# Tuning a nanobody against a CRM domain protein

The target was a CRM domain-containing protein from Verrucomicrobiota, and the sequence used may represent just one domain of it.

Target sequence: MSAPLTTRQICDLRGRAQRLEAVLKLGKLGITDGFLKSVNEALDQHELIKIKFADLKDQKRELAPQLATLTTSTLVTLIGNVAVLYRQQADPEKRKVDLD

The binder was a nanobody, a single antibody domain with three variable loops, CDR1 to CDR3.

Starting sequence: EVQLVESGGGLVQAGGSLRLFCAASGFTVSDSLMAWLRQAPGKRREWVALINSDGNTVYADSVKDRFTISRDNAKNTVSLQMNSLKPEDTAIYFCARGGLLSPDLWGQGTQVTVSS

This is the structural model for those sequences.
Amino acid sequence: MSAPLTTRQICDLRGRAQRLEAVLKLGKLGITDGFLKSVNEALDQHELIKIKFADLKDQKRELAPQLATLTTSTLVTLIGNVAVLYRQQADPEKRKVDLD
Amino acid sequence: EVQLVESGGGLVQAGGSLRLFCAASGFTVSDSLMAWLRQAPGKRREWVALINSDGNTVYADSVKDRFTISRDNAKNTVSLQMNSLKPEDTAIYFCARGGLLSPDLWGQGTQVTVSS
Repeated sequence: MSAPLTTRQICDLRGRAQRLEAVLKLGKLGITDGFLKSVNEALDQHELIKIKFADLKDQKRELAPQLATLTTSTLVTLIGNVAVLYRQQADPEKRKVDLD
Repeated sequence: EVQLVESGGGLVQAGGSLRLFCAASGFTVSDSLMAWLRQAPGKRREWVALINSDGNTVYADSVKDRFTISRDNAKNTVSLQMNSLKPEDTAIYFCARGGLLSPDLWGQGTQVTVSS
């Protein structure tokens, strides 16, 4: 497991995320094996991703932290109906997000 | 044939402990998102605990620090250790596969009754 992100790193990631489009949408079925696989693949490719709650918006404050825990990622922010997750790629040569 | 069979329910005094077991056949539990849910009389079914294929776990706030979900891959089972039981934990407990809101497989349930 990687070290927890600092407050400065979280703020940096939040700023970077503002320009991103959501790569995944959580639907009425909620968190499923298939959805978790999609999230893990997106994290491996992009490290920093947005997930939009297309459904279950009344449960977002419960579901967003669950997504982070189940994918071993960090919940960077939950703004409106969009969760921002971050997970550093284990292979340094494949990393796209430079945390300073 | 794919099925889940719960066991281990029963009557226990408040403050006591129980361990529930869920035996799976027809699929491998370590490849699936597995859950325990419960339903008390006259109440909606609520989620209790999840374990995913990577072994990550999440718990409902009402059971956090008292209940532990785990799995035994050799026996293809999921279990729920329930400690410090309270009367409000009285419910039928269901083992489920596939997610909290839309499980694609669940068992018949096992009754847990906690007396004061």

Residues are numbered sequentially along each chain, not by an antibody scheme. The site combined target loop residues, including Leu29, Ile31 and Leu56, with helical ones, including Asp33, Leu36, Glu62, Gln66, Thr69 and Leu70. At the start, CDR1 lay near the target's Ile31 and Asp33, CDR2 against its Thr69 and Leu70, and CDR3 against its Leu29 and Leu56. Trp47 of the binder's framework met the target's Glu62 and Gln66.

Every structure and every change in binding described here was computed by a predictive model, not measured. Each mutant was made from the best design so far, called the template, and compared with it.

## 1. N52L

The first swap put leucine in place of Asn52 in CDR2, which rested against the target's Leu70 and hydrogen-bonded to its backbone. Predicted binding was weaker, and the template stayed unchanged. The model could not place this mutant reliably. A leucine side chain cannot form hydrogen bonds, so losing the link to the backbone was a plausible cause.

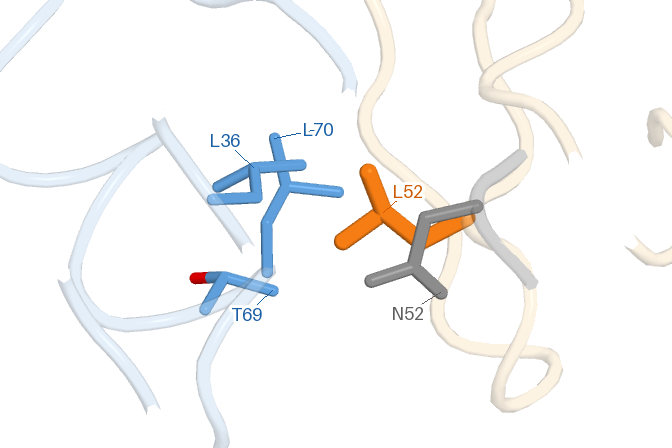
N52L laid onto the template's pose, with the old side chain gray, the new one orange, and target residues Leu36, Thr69 and Leu70 blue. Each close-up shows one of several predicted models, with close polar atoms joined by dashes; some don't hold up in repeat predictions, and the text doesn't count them.

## 2. L50W

Leu50 in CDR2, which only grazed the target's Gln66 and Leu70, became tryptophan. Predicted binding was about the same, so leucine was retained. The large indole ring lay against the target's Ile31 and Leu70, showing that added contact need not bring a computed gain.

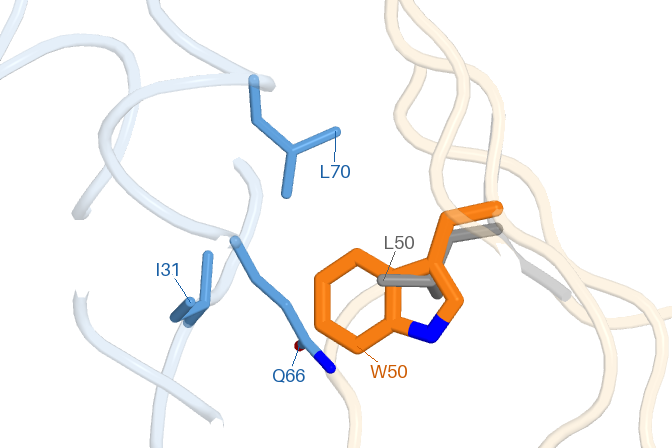
L50W beside target residues Ile31, Gln66 and Leu70.

## 3. L33F

In CDR1, Leu33 was exchanged for phenylalanine. The leucine had nestled among the target's Ile31, Thr32 and Leu36, with a backbone hydrogen bond to target Asp33. The mutant was predicted to bind worse and was set aside. No dependable arrangement of the complex emerged. Both side chains are hydrophobic, so the ring's size or flat shape may have been the difficulty.

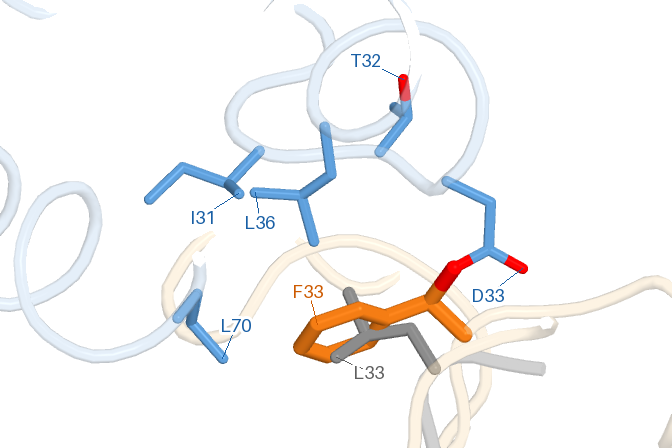
L33F among target residues Ile31, Thr32, Asp33, Leu36 and Leu70.

## 4. N52F

Phenylalanine next replaced the binder's Asn52, the residue hydrogen-bonded to the backbone of target Leu70. This swap was computed to be unfavorable, and asparagine stayed. The mutant's position on the target was uncertain. With both an aliphatic and an aromatic replacement faring worse, the small polar amide appeared to matter more than extra hydrophobic surface.

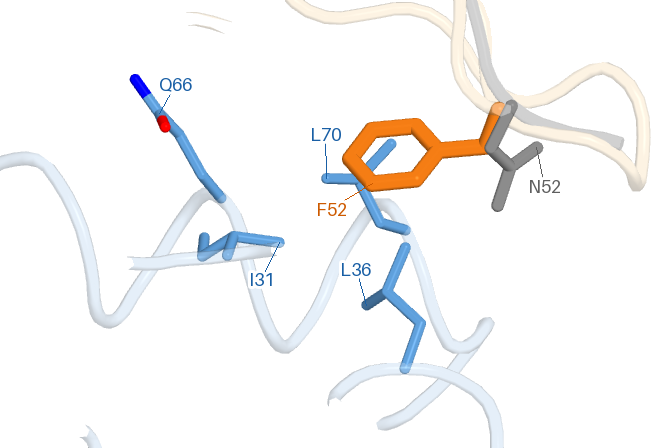
N52F laid onto the template's pose, near target residues Ile31, Leu36, Gln66 and Leu70.

## 5. S32R

Ser32 in CDR1 made only glancing contact with the target's Asp33, and it was changed to arginine. Predicted binding was far stronger, and this mutant became the template. Arg32 lay against Asp33 and formed a salt bridge with it, while the binder's Asn56 gained packing against target Thr69. Bringing a positive charge to an acidic side chain was the likely source of the gain.

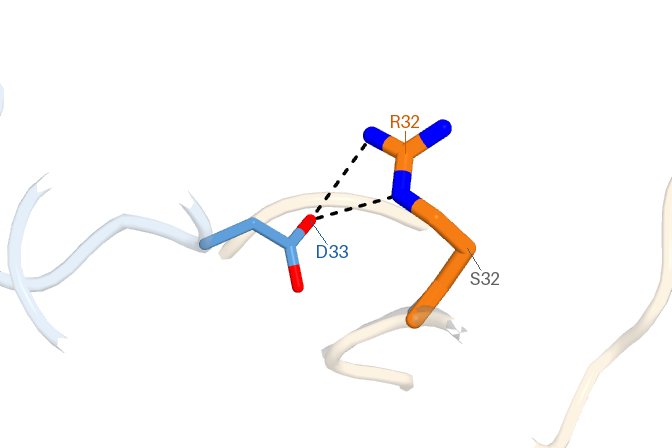
S32R next to the target's Asp33.

## 6. S102A

In the template, Ser102 of CDR3 touched the target's Leu29 and hydrogen-bonded to its backbone. Swapping it for alanine removed the hydroxyl group. The model found binding essentially unchanged, and serine was kept. Alanine lost the hydrogen bond but still sat against Leu29, which suggested that the bond contributed little in this design.

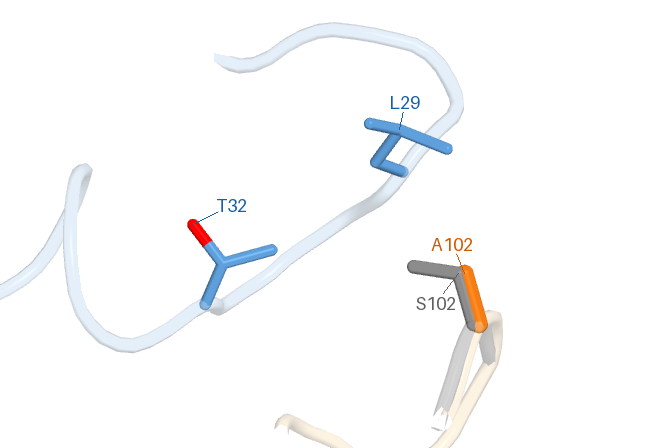
S102A with target residues Leu29 and Thr32.

## 7. L101I

Leu101 in CDR3, which leaned on the target's Leu56, was replaced by its isomer isoleucine. The swap was predicted to improve binding and was carried forward alongside S32R. Ile101 kept the contact with Leu56 and also reached target Leu29. Isoleucine branches closer to the backbone, and that shape probably fitted these hydrophobic loop residues better without adding volume.

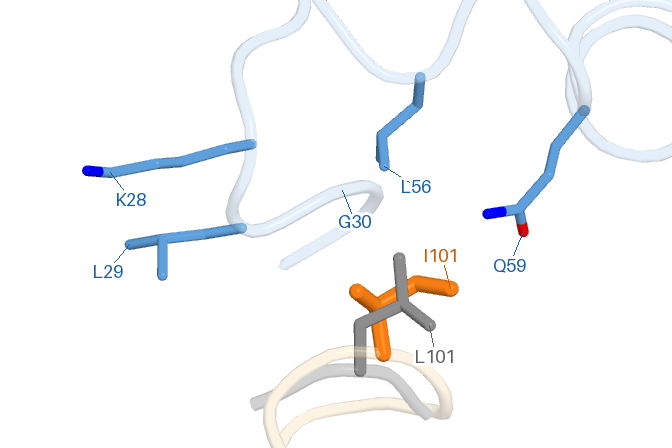
L101I among target residues Lys28, Leu29, Gly30, Leu56 and Gln59.

## 8. L50Y

Tyrosine was tried in place of the binder's Leu50, which was in marginal contact with target Gln66 and Leu70. By the model, this mutant was less likely to bind, and it was dropped. Tyr50 found no consistent partner. In addition, the binder's Leu33 lost its packing against target Ile31 and Thr32, as did Ser102 against target Leu29. Bulk alone could not explain this disturbance, since the larger tryptophan had been tolerated in the starting design.

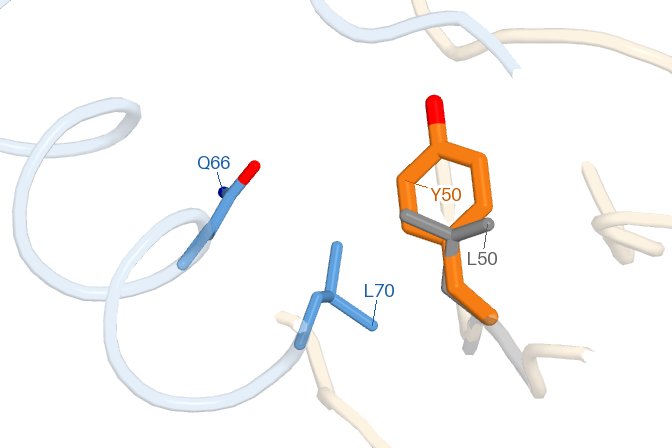
L50Y near target residues Gln66 and Leu70.

## 9. V58A

Val58 in CDR2 sat on a target helix, against Gln66, Thr69 and Leu70, and was shortened to alanine. The mutant was predicted to bind much worse, so valine remained. Ala58 merely brushed Gln66 and Thr69, and the binder's Ile101 lost contact with target Leu29. Alanine was probably too small to fill the space against the helix.

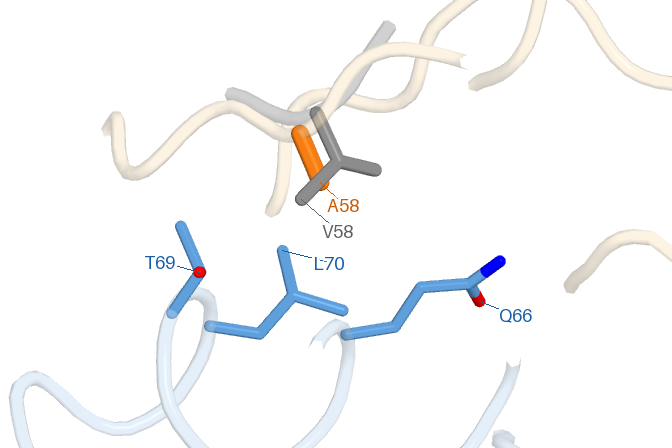
V58A facing target residues Gln66, Thr69 and Leu70.

## 10. L100Y

Leu100 in CDR3, which scarcely reached the target's Gln66, became tyrosine. This swap was computed to be favorable and joined S32R and L101I in the template. Tyr100 both packed against Gln66 and hydrogen-bonded to it, a pairing that plausibly suited a long aromatic side chain with a polar tip.

Contacts changed elsewhere too. The binder's Leu33 gained target Leu70 but lost Thr32, its Ile101 gained target Gly30, and its Val58 lost target Gln66. The hydrogen bond from binder Ser102 to the backbone of target Leu29 also reappeared. Some of the benefit may have come from this wider settling.

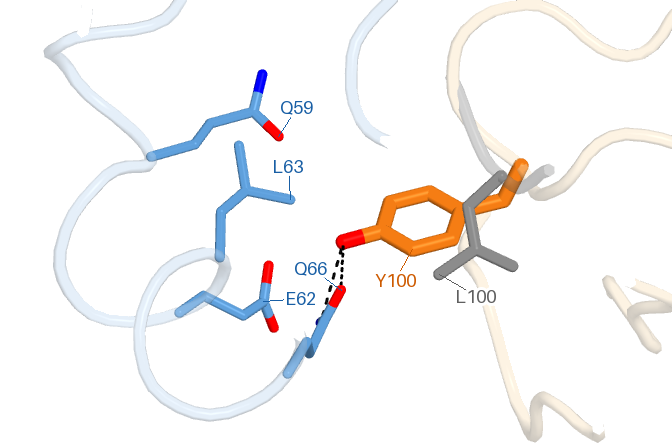
L100Y with target residues Gln59, Glu62, Leu63 and Gln66.

## 11. G98Y

Gly98 in CDR3 lay just within reach of the target's Ile31 and Asp33, and tyrosine was put in its place. Predicted binding was much weaker, and the template kept glycine. The model gave no trustworthy placement for the mutant. A large ring may have crowded the interface, or the loop may have needed a backbone shape that glycine adopts most easily.

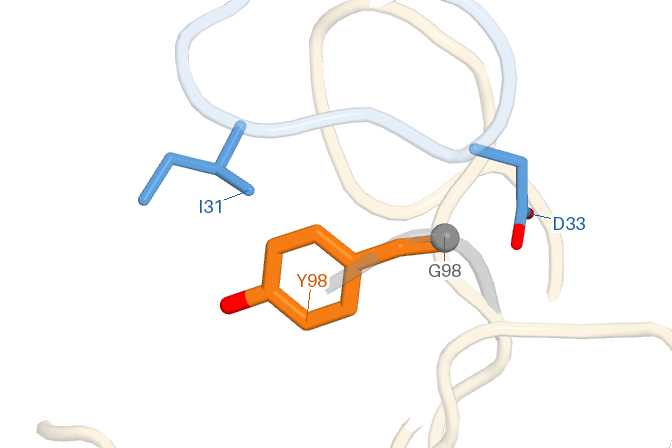
G98Y laid onto the template's pose, beside target residues Ile31 and Asp33.

## 12. I101Y

The binder's Ile101, by now in contact with target Gly30, Leu56 and Leu63, was changed to tyrosine. The swap was predicted to impair binding severely and was not adopted. No well-defined complex resulted. Leucine and isoleucine had both been accommodated here, so this largely hydrophobic patch probably lacked room for a longer, rigid side chain ending in a hydroxyl.

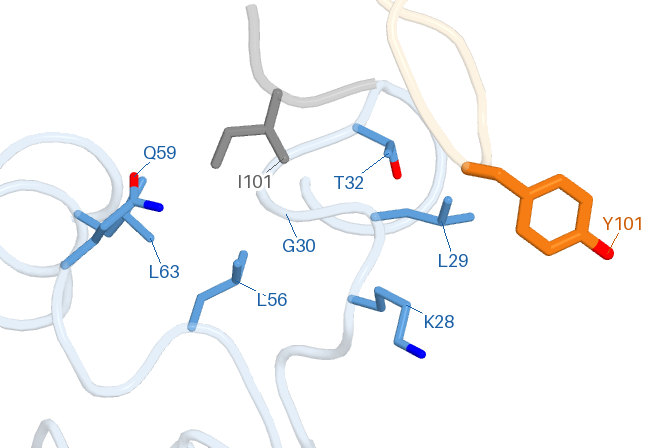
I101Y laid onto the template's pose, with target residues including Leu29, Gly30, Leu56 and Leu63.

## 13. V58I

Isoleucine added a single carbon to the binder's Val58, which rested on target Thr69 and Leu70. By the model, the mutant was far less likely to bind, and the template stood. The binder shifted, leaving Ile58 only skimming target Gln66. Its Leu33 came away from target Leu70, and its Trp47 lost packing against target Glu62 and Gln66. The fit at position 58 seemed too close to absorb even a small enlargement.

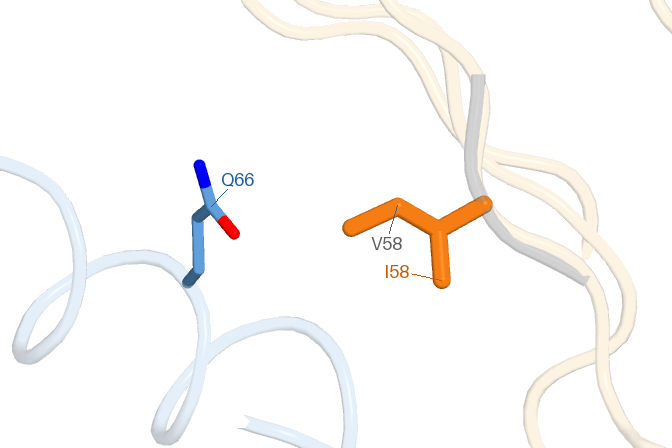
V58I near the target's Gln66, with the template laid onto the mutant's pose.

## 14. G98P

Proline replaced the binder's Gly98, which lightly touched target Ile31 and Asp33. The change was computed to be strongly unfavorable and was discarded. The nanobody took up a different pose, with Pro98 against target Thr69. Proline adds bulk and restricts the backbone, and either effect could have reshaped CDR3 enough to undo the original arrangement.

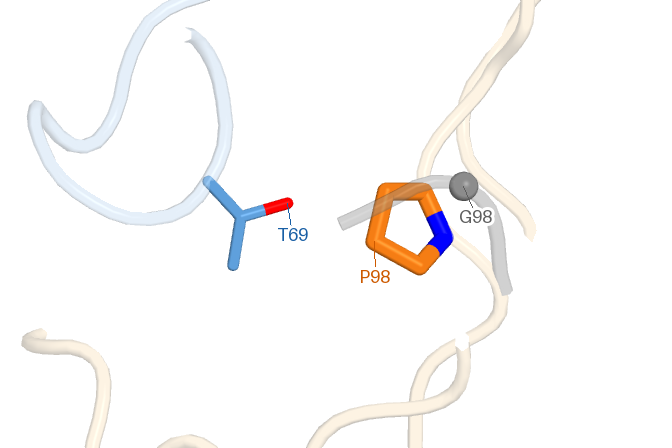
G98P near the target's Thr69, with the template laid onto the mutant's pose.

## 15. Y100H

Tyr100 of CDR3, which lay against target Gln66 and hydrogen-bonded to it, was swapped for histidine. This mutant was predicted to bind far worse, so tyrosine stayed. Its contacts could not be assigned with confidence. Histidine is shorter than tyrosine and more polar than leucine, so it may have offered neither the reach of one nor the hydrophobic surface of the other.

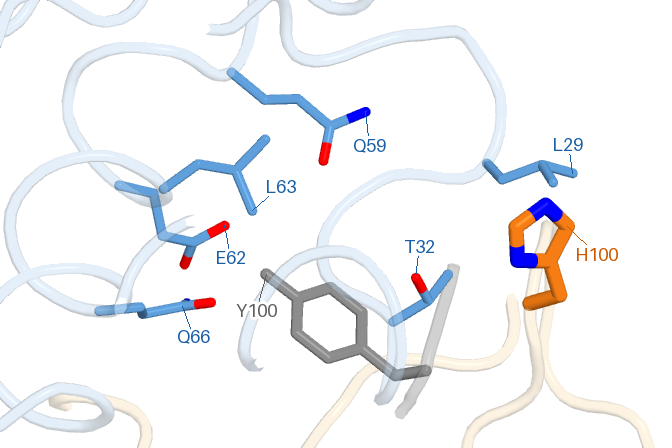
Y100H laid onto the template's pose, with target residues including Gln59, Glu62, Leu63 and Gln66.

## 16. V58T

The binder's Val58, in contact with target Thr69 and Leu70, became threonine, which has a similar shape but a hydroxyl in place of one methyl group. Predicted binding was far weaker, and valine was retained. The model settled on no reliable pose. Burying a hydroxyl without a partner was a possible cost. Together with the alanine and isoleucine mutants, this suggested that both size and nonpolar character mattered here.

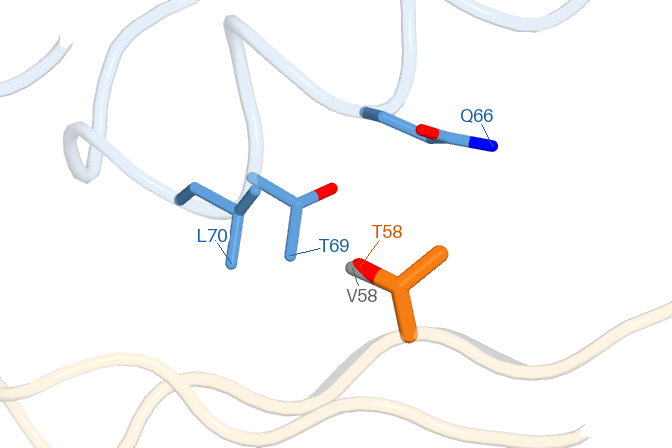
V58T laid onto the template's pose, facing target residues Gln66, Thr69 and Leu70.

## 17. R32K

Arg32 in CDR1, the salt-bridge partner of target Asp33, was exchanged for lysine. Predicted binding hardly changed, and arginine remained in the template. Lys32 made only slight contact with Asp33. A positive charge nearby may therefore have been enough, without the close pairing that arginine provided.

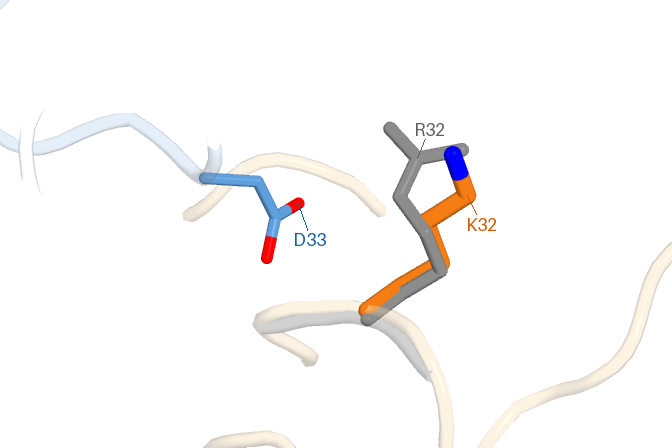
R32K next to the target's Asp33.

## 18. G98A

Alanine added a methyl group to the binder's Gly98, at the fringe of target Ile31 and Asp33. The swap was predicted to impair binding greatly, and glycine was kept. No convincing placement was found. Because even this small side chain was not tolerated, the position probably required glycine's backbone freedom or had no spare room. The contacts could not distinguish these explanations.

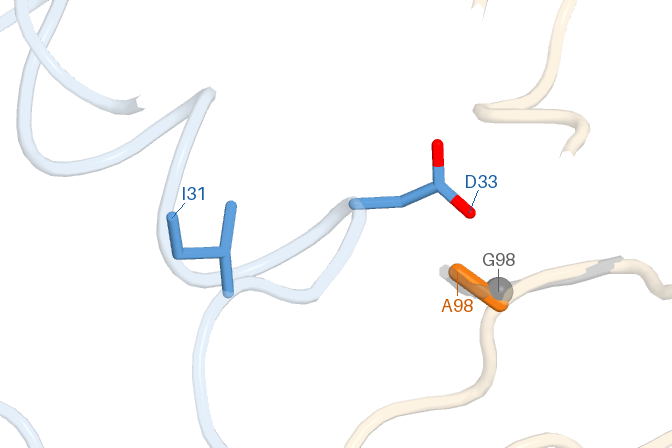
G98A laid onto the template's pose, beside target residues Ile31 and Asp33.

## What the predictions favored

The best design carried S32R, L100Y and L101I. It was predicted to bind far better than the starting nanobody, and its interface was modelled with confidence.

Final sequence: EVQLVESGGGLVQAGGSLRLFCAASGFTVSDRLMAWLRQAPGKRREWVALINSDGNTVYADSVKDRFTISRDNAKNTVSLQMNSLKPEDTAIYFCARGGYISPDLWGQGTQVTVSS

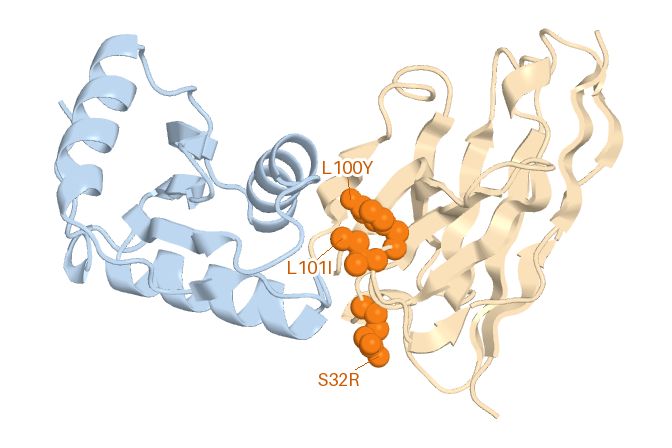
The final complex, with the target pale blue, the binder pale orange, and the side chains changed by S32R, L100Y and L101I as orange spheres.

In CDR1, the predictions favored a positive charge at position 32, either arginine or lysine, near the target's Asp33. At binder position 33, leucine suited the target's Ile31, Leu36 and Leu70 and was preferred to phenylalanine.

In CDR2, they favored Asn52 for its hydrogen bond to the backbone of target Leu70, and valine at position 58 against target Thr69 and Leu70. The binder's Asn56 hydrogen-bonded to target Thr72 and the backbone of Thr69 and Leu70, while framework Trp47 engaged target Glu62 and Gln66. Neither was swapped, so their importance was inferred from contacts alone.

In CDR3, the model preferred tyrosine at 100 to meet target Gln66, isoleucine at 101 for the patch around target Leu56, and glycine at 98 despite its minimal contact. Serine and alanine served about equally at 102.

The binder changes to avoid, by these predictions, were hydrophobic replacements at 52, aromatic rings at 33 or 101, tyrosine at 50, histidine at 100, a smaller, larger or more polar residue at 58, and an added side chain at 98.